# Reading a minibinder's interface with YxlF

A phenylalanine projects from a helix of YxlF, a putative bacterial ABC transporter ATP-binding protein, and side chains from two helices of a 72-residue minibinder gather around it. All structures and outcomes here are computed, not measured.

Target sequence: MLELIKITKKFGNFTAVDNLNLNIQAGDFFGFLGQNGAGKTTTIKMITGLYTATSGRILVNGLDINKEPAKAKRLIGYIPDQPFLYDKLTGREFLFFSGGLYSIEKEKLKVKIDSIINELKIDSWIDKRTEEYSQGMKQRIAIASALLHDPKLLVVDEPMIGLDPQSALIVKNIFRKLSENGTALFMSTHSLNVAEEICSRIGIIKDGKMIFEDKKEVLEAIKGSDHNNLESLFLHLTK

Starting binder: MSEPKKELKEVLREVAEKNGVSSEELEEQLSLVDKLENDQLLEFIRRVLKGATAEDFRKFAKVLRDFVKLVF

This is the structural model for those sequences.
């Protein structure tokens, strides 16, 4: 579903991401872990086509993001760390705006919006202006917006930051169901507890380089019976 | 150019003039609008921006820019 082939991103003399390789299958829930500044957001922006990689290739379902950007981007739902919300719109108006950008026809879009409102259980507040929304409500609207065009790959940047426990549970369950239904997920986080709970595969990035990548169970096997948890191993690997 | 796109561009120029928006920022927004072909979307954006303050214009302009980059 997603292939990163020796991707590098430089900003002047600074190398933000250095020779990164990754392969994600349909239905994989990939946790991309690292400290702030390790290259997580830069990698996400290259995957979504917001940044052009300095070198290397990015394939989304076999489509090169640089050669066929419109086709590849059509397969991607992106949820940034700060949702692209305009506070003067209701959640419903924002979904209409978002779906319109993907050229979804008006009557089809209305049906799709109603379906997503019901699926994400947001009907009771969807018609309030987004300036009234909690961070958890803003996150669910961002998720709804990213799903309108039926993406095959969901790319999510630090989705749990600022969520109360109930909102975090709702968001985790939404992502788990998407993965179970065959959607590939690429989730950045610095929270090992979240990655350990919901991800099937884990990558660890440090100073722009992937220093670990495998199934979650492999990481637990490496730490052995004497380690307390994945967090202790993560801190050891990233020092 | 479609009639809704022409009307939206006219509103953008009016809001920019009224609120002292730079010519560079206005030209960027006009170029983003050129990529939009959905008449209902263009009409919606026109309604949102009509009578907008400078702050409202800049907030919406940022949202539009970010989304256009994701789609196109």
């Amino acid at each position: 579903m997603l292939e990163l082939i020796k991707i590098t991103k430089k900003f002047g003399n600074f190398t933000a991401v250095d020779n990164l390789n990754l392969n994600i299958q349909a239905g994989d829930f990939f946790g991309f872990l690292g400290q702030n500044g390790a290259g997580k957001t830069t990698t996400i922006k290259m995957i979504t086509g917001l940044y052009t990689a300095t070198s290397g290739r990015i394939l989304v379902n076999g489509l090169d993001i640089n050669k066929e950007p419109a086709k590849a981007k059509r397969l991607i739902g992106y949820i940034p760390d700060q949702p692209f919300l305009y506070d003067k719109l209701t959640g419903r108006e924002f979904l209409f705006f978002s779906g319109g950008l993907y050229s979804i026809e008006k009557e089809k879009l209305k049906v799709k919006i109603d379906s997503i409102i019901n699926e994400l259980k947001i009907d009771s507040w969807i018609d309030k202006r987004t300036e009234e929304y909690s961070q958890g409500m803003k996150q669910r609207i961002a998720i709804a917006s990213a799903l309108l065009h039926d993406p095959k790959l969901l790319v999510v940047d630090e989705p749990m930051i600022g969520l109360d426990p109930q909102s975090a549970l709702i968001v985790k369950n939404i992502f788990r169901k998407l993965s179970e239904n065959g959607t590939a997920l690429f989730m950045s986080t610095h929270s090992l507890n979240v990655a350990e709970e919901i991800c099937s595969r884990i990558g660890i990035i440090k100073d722009g380089k992937m220093i670990f990548e495998d199934k979650k169970e492999v990481l637990e096997a490496i730490k052995g019976s004497d380690h307390n948890n994945l967090e202790s191993l993560f801190l050891h690997l990233t020092k | 150019m479609s009639e809704p796109k022409k009307e939206l561009k006219e509103v953008l120029r009016e809001v920019a003039e009224k609120n002292g928006v730079s010519s560079e920022e206005l030209e960027e927004q006009l170029s983003l609008v050129d990529k939009l072909e959905n008449d209902q979307l263009l009409e919606f954006i026109r309604r949102v921006l009509k009578g907008a303050t400078a702050e409202d214009f800049r907030k919406f302009a940022k949202v539009l820019r970010d989304f256009v980059k994701l789609v196109f």

That residue is the target's Phe97, part of a largely hydrophobic surface met by the binder's third and fourth helices. Each candidate adds binder mutations to the current lead, the best design so far, and is compared with it.

## Candidate 1: Q40W and D66Y

A colleague expects Q40W with D66Y to bind more poorly than the starting design. Is that so?

Prediction: No, it binds more strongly and becomes the current lead.

On the third helix, binder Gln40 packs only against target Lys106, while Trp40 also covers Phe96, Gly100 and Leu109. On the fourth, Tyr66 keeps aspartate's contact with target Phe84 and adds Tyr78. Binder Lys69 gains a hydrogen bond to the target's Leu50 backbone, though three other binder residues lose Phe84. Either new ring could help by burying hydrophobic surface.

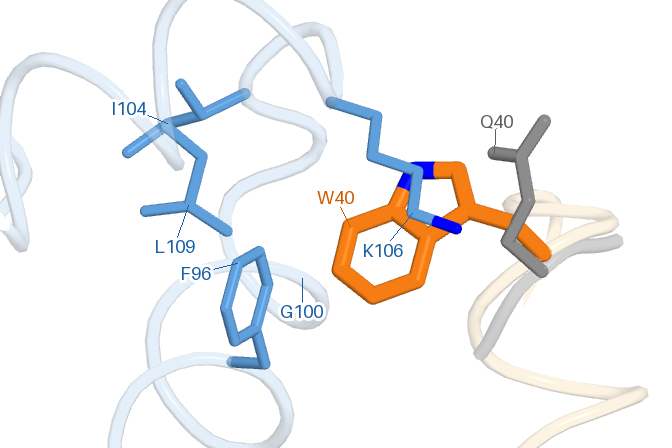
Q40W near target Phe96, Gly100, Lys106 and Leu109, with the old side chain gray, the new one orange and target residues blue. In every panel, a dashed line is a polar contact in that particular model; some don't hold up in repeat predictions, and the text doesn't count them.

## Candidate 2: F67H and V71I

True or false: F67H with V71I changes predicted binding very little.

Prediction: True, and the current lead stays.

Like the phenylalanine it replaces, binder His67 touches target Phe94, Phe97 and Leu101. It loses Ser98, but its polar ring hydrogen-bonds to the Phe84 backbone, perhaps an even trade. Binder Ile71, at the end of the fourth helix, meets target Leu101 and Tyr102 just as valine does.

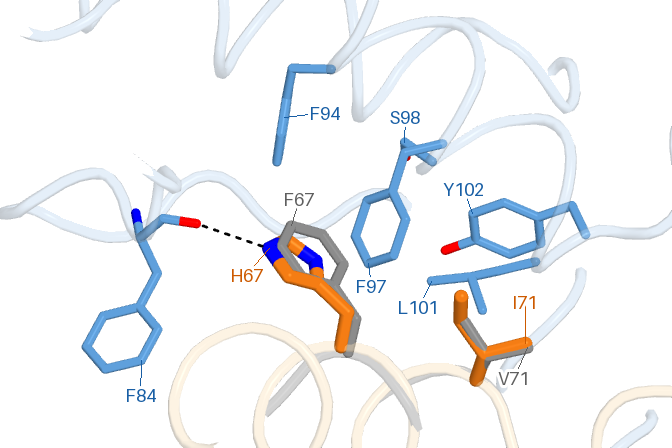
F67H and V71I with target Phe84, Phe94, Phe97, Leu101 and Tyr102.

## Candidate 3: L36F and L41E

True or false: the L36F, L41E variant is expected to bind less tightly than the current lead.

Prediction: True, far less tightly, so it is dropped.

Binder Leu41, on the third helix, rests on target Phe97, Gly100 and Leu101. Glu41 packs only against Gly100, though it hydrogen-bonds to the Leu101 backbone. In a binder loop, Phe36 presses on target Leu101, which leucine only grazes. Burying a charge on this oily patch is a plausible cost, though the mutations are not separated.

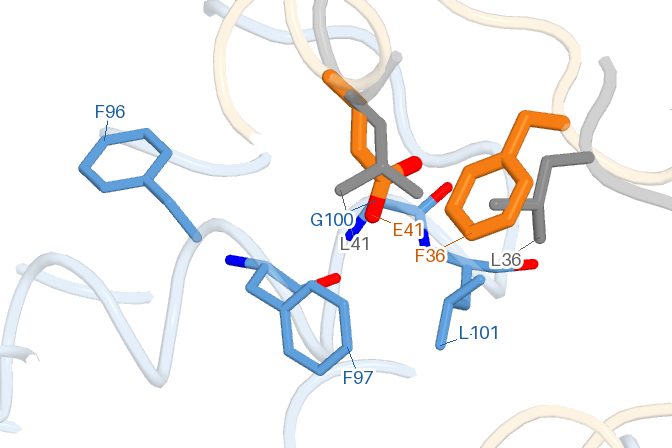
L41E and L36F with target Phe97, Gly100 and Leu101.

## Candidate 4: D56N and F60I

Would you estimate that D56N with F60I strengthens, weakens or preserves binding?

Prediction: It weakens binding, and the current lead stands.

Binder Phe60, on the fourth helix, spans target Tyr86 and Phe97, but the smaller Ile60 reaches only Tyr86. Binder residue 56 barely meets the target as either aspartate or asparagine, so the missing ring seems the likelier cause.

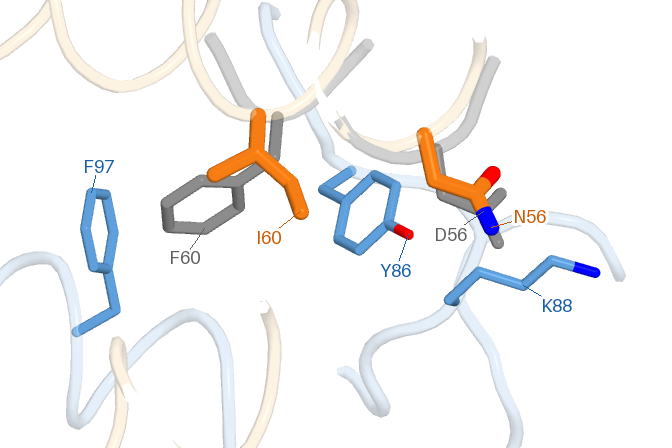
F60I and D56N with target Tyr86, Lys88 and Phe97.

## Candidate 5: V71L and F72Q

Are V71L and F72Q likely to harm binding?

Prediction: Yes, the pair is likely harmful and is set aside.

Binder Leu71 keeps valine's contacts with target Leu101 and Tyr102. The binder's terminal Phe72 brushes target Pro69, Ala70, Lys73 and Leu101, whereas Gln72 brushes only Lys73. Either the loss of this light cover or leucine's different shape could matter.

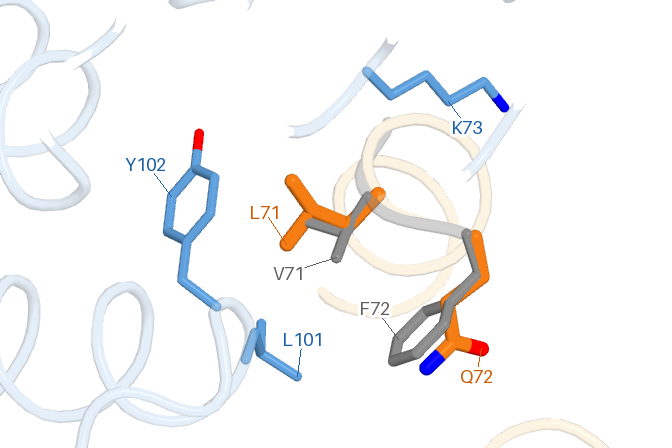
V71L and F72Q with target Lys73, Leu101 and Tyr102.

## Candidate 6: F60Y and V71L

A colleague expects F60Y with V71L to bind more poorly than the current lead. Do you agree?

Prediction: Your colleague is right, and neither mutation is kept.

Binder Tyr60 only skims target Tyr86 and Phe97, where phenylalanine packs closely, so the hydroxyl may fit badly. Binder Leu64 also loses Phe97, and Lys69 loses its hydrogen bond to target Leu50. Leu71 again keeps its contacts, but appearing in two weaker candidates makes it suspect too.

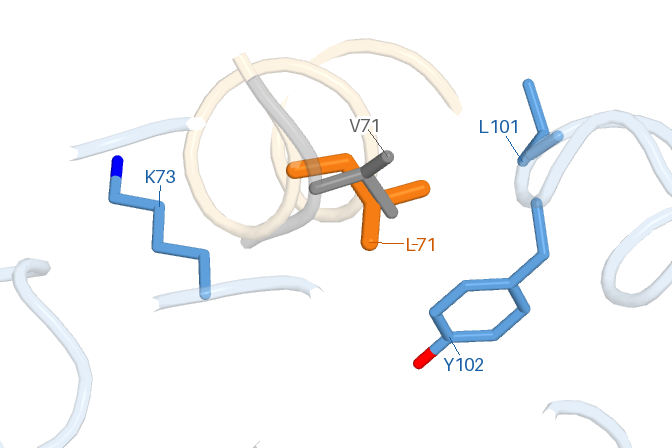
V71L with target Lys73, Leu101 and Tyr102.

## Candidate 7: L41H and D56E

True or false: L41H with D56E makes little difference to predicted binding.

Prediction: True, so the current lead is unchanged.

Binder His41 retains leucine's packing on target Phe97, Gly100 and Leu101 and hydrogen-bonds to the Phe97 backbone. A ring that can remain uncharged seems tolerable here. Binder Glu56 turns a glancing contact with target Tyr86 into a backbone hydrogen bond, while binder Phe44 loses target Leu89.

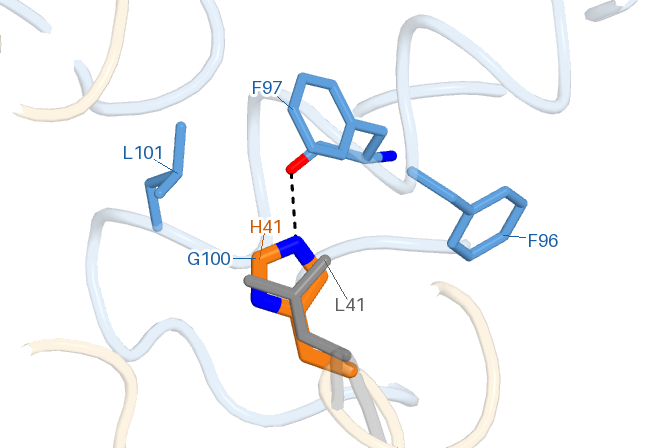
L41H with target Phe97, Gly100 and Leu101.

## Candidate 8: L64V and L70I

True or false: the L64V, L70I variant is expected to bind less tightly than the current lead.

Prediction: True, and it goes no further.

Both fourth-helix positions keep their partners: target Phe97 for Val64, and target Leu50 and Tyr78 for Ile70. However, binder Asn38 and Lys69 lose their hydrogen bonds to the target's Gly100 and Leu50 backbones. Beta-branched side chains suit helices less well than leucine and may shift the fit.

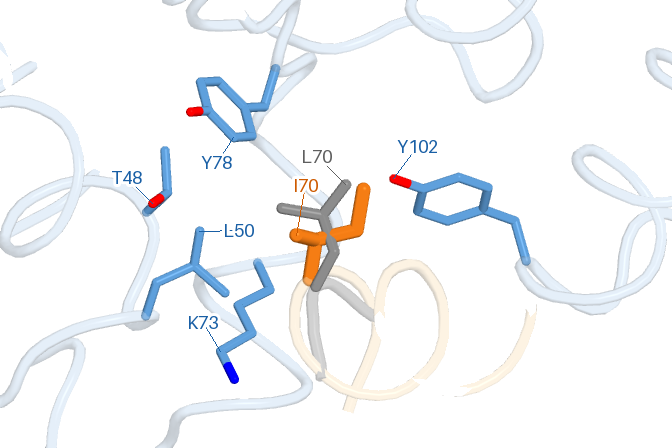
L70I with target Leu50, Lys73 and Tyr78.

## Candidate 9: L41E and K59Q

What is your best estimate for L41E with K59Q: stronger, weaker or preserved binding?

Prediction: Weaker, so the current lead holds.

This time binder Glu41 keeps all of leucine's partners, but still places a charge on a hydrophobic patch. On the fourth helix, Gln59 trades lysine's salt bridge with target Asp87 for hydrogen bonds to Asp87 and the Leu85 backbone. These may not repay the buried charge or the lost ion pair.

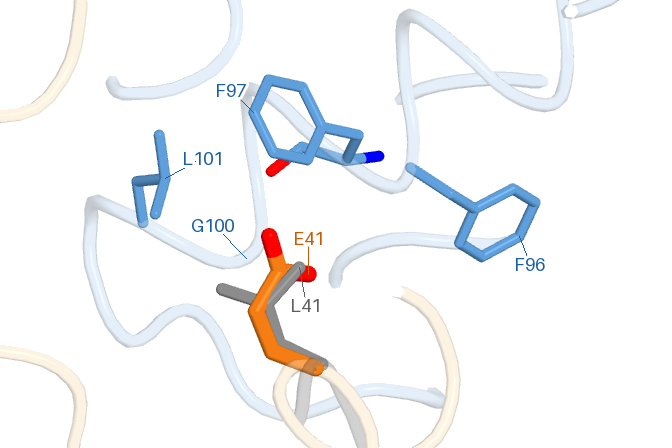
L41E with target Phe97, Gly100 and Leu101.

## Candidate 10: D56E and F67H

Is D56E with F67H likely to be harmful to binding?

Prediction: No, it is likely beneficial, and it becomes the current lead.

Binder His67 again hydrogen-bonds to the target's Phe84 backbone and packs on Phe94 and Phe97, giving up Ser98 and Leu101. Glu56, like aspartate, only grazes target Tyr86 and Lys88. Satisfying a backbone group may help, but each mutation has already appeared in a neutral pair, and the contacts do not fully explain the gain.

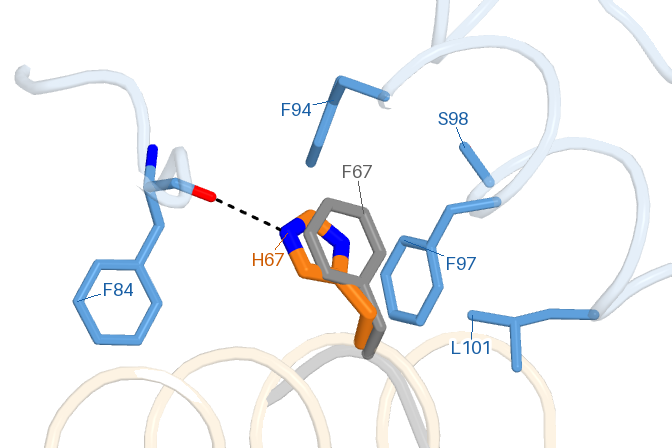
F67H with target Phe84, Phe94, Phe97, Ser98 and Leu101.

## Candidate 11: Y66I and V71I

A colleague expects Y66I with V71I to bind more poorly than the current lead. Is that right?

Prediction: No, binding is comparable, and the current lead stays.

Binder Ile66 packs on target Phe84, tyrosine's only partner in the current lead, and binder Val63 and His67 now pack there too. Ile71 preserves valine's contacts. Position 66 apparently does not require a ring.

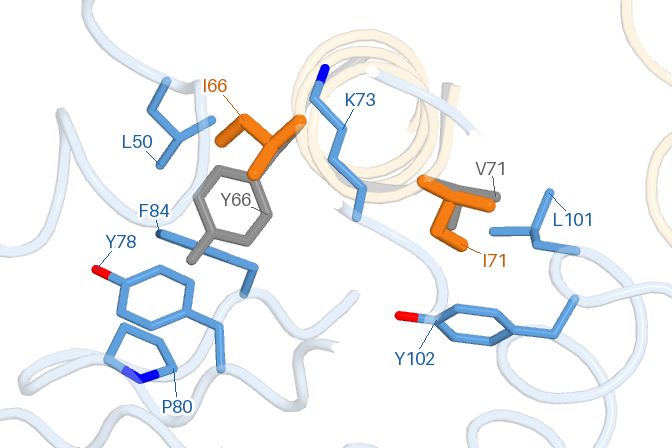
V71I and Y66I with target Phe84, Leu101 and Tyr102.

## Candidate 12: F60M and L70Y

True or false: F60M with L70Y changes predicted binding very little.

Prediction: False; binding deteriorates, and the pair is dropped.

Binder Met60 keeps target Tyr86 and Phe97, and Tyr70 adds target Thr48 to leucine's Leu50 and Tyr78. Binder Val63 gains Phe97 as Phe44 loses it. The contacts offer no clear cause, though flexible methionine may replace a rigid ring poorly.

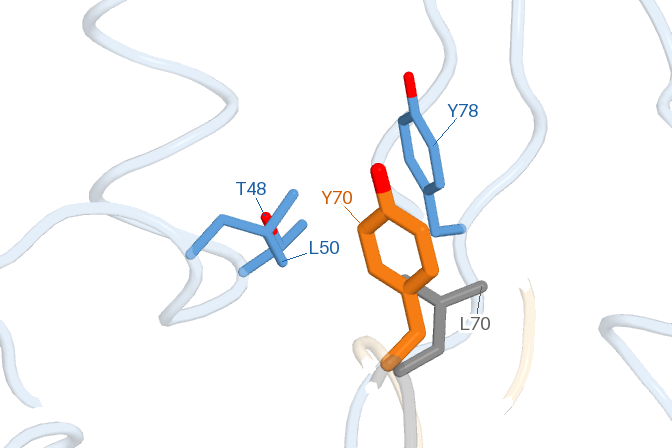
L70Y with target Thr48, Leu50 and Tyr78.

## Candidate 13: L36I and K69R

True or false: the L36I, K69R variant is expected to bind less tightly than the current lead.

Prediction: False; binding is roughly equal, and the current lead remains.

On the fourth helix, binder Arg69 reproduces lysine's packing on target Leu50 and its hydrogen bonds with Leu50 and Lys73, as befits another long, basic side chain. Ile36 makes firmer contact with target Leu101, while binder Phe44 loses target Phe97.

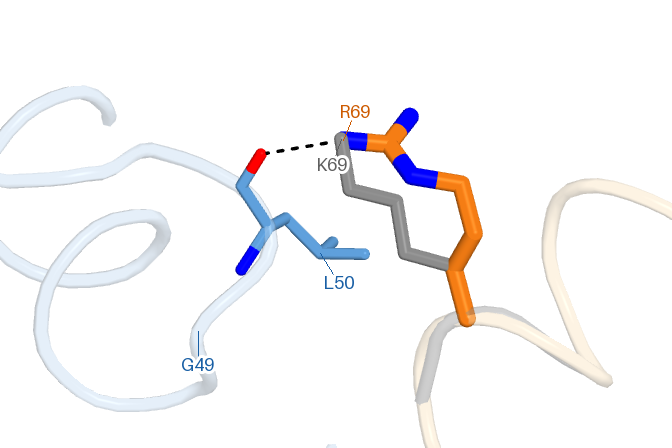
K69R with target Gly49 and Leu50.

## Candidate 14: F44Y and V63S

By your estimate, does F44Y with V63S strengthen, weaken or preserve binding?

Prediction: It weakens binding greatly and is discarded.

On the third helix, binder Tyr44 keeps phenylalanine's contacts with target Leu89 and Glu93 but loses Phe97. On the fourth, Ser63 merely brushes target Tyr86, where valine packs. Binder Asn38 also loses its hydrogen bond to target Gly100. Both mutations bring hydroxyls to a hydrophobic surface, so either could be costly.

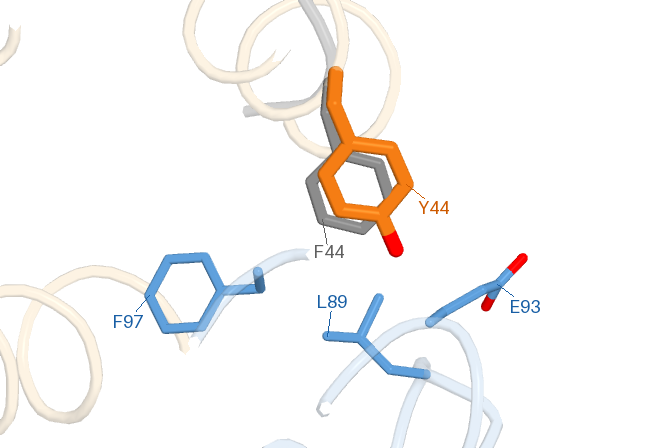
F44Y with target Leu89, Glu93 and Phe97.

## Candidate 15: L41I and E56Y

Are L41I and E56Y likely to harm binding?

Prediction: Yes, likely so, and they are not kept.

Binder Ile41 holds target Phe97 and Gly100 but loses Leu101, and Asn38 again loses its hydrogen bond. Tyr56 packs on target Tyr86 and Lys88, which glutamate only grazes. That extra contact may not offset a poorer shape at position 41.

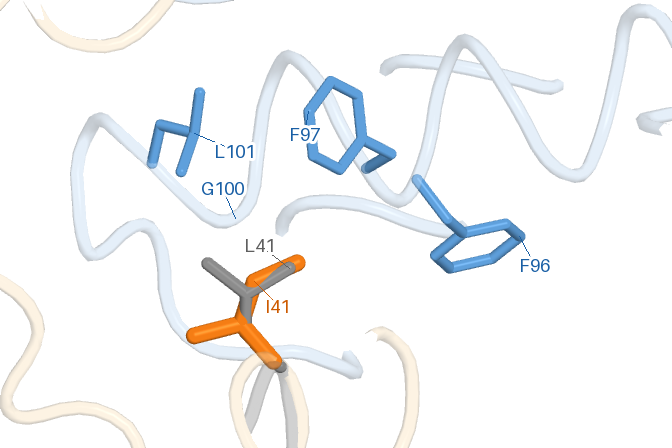
L41I with target Phe97, Gly100 and Leu101.

## What this target wants from a binder

The best design is candidate 10, which carries Q40W, D56E, D66Y and F67H. It is predicted to bind better than the start, with a confidently modelled interface.

Final binder: MSEPKKELKEVLREVAEKNGVSSEELEEQLSLVDKLENDWLLEFIRRVLKGATAEEFRKFAKVLRYHVKLVF

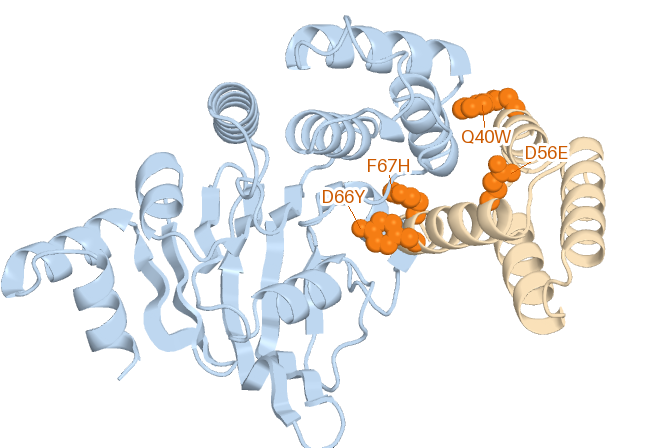
The final complex, with the target pale blue, the binder pale orange and side chains that differ from the start as orange spheres.

Because mutations come in pairs, advice on single positions is inference. The predictions favor close hydrophobic packing around target Phe97, supplied by binder Leu41, Phe44, Ile45, Phe60 and Leu64, with Val48 and Val63 on target Tyr86. Around this core they favor a large aromatic at binder position 40, tyrosine or isoleucine at 66, leucine at 70, and valine or isoleucine at 71.

Polar groups fare best with a defined partner: binder His67 with the target's Phe84 backbone, Lys59 with target Asp87, Asn38 with the Gly100 backbone, and lysine or arginine at 69 with the Leu50 backbone.

The predictions argue against glutamate at binder position 41, replacing Phe60, leucine at 71, and adding hydroxyls at 44 and 63 together. Even swaps between similar hydrophobic side chains call for care, since the fit appears to depend on shape as well as chemistry.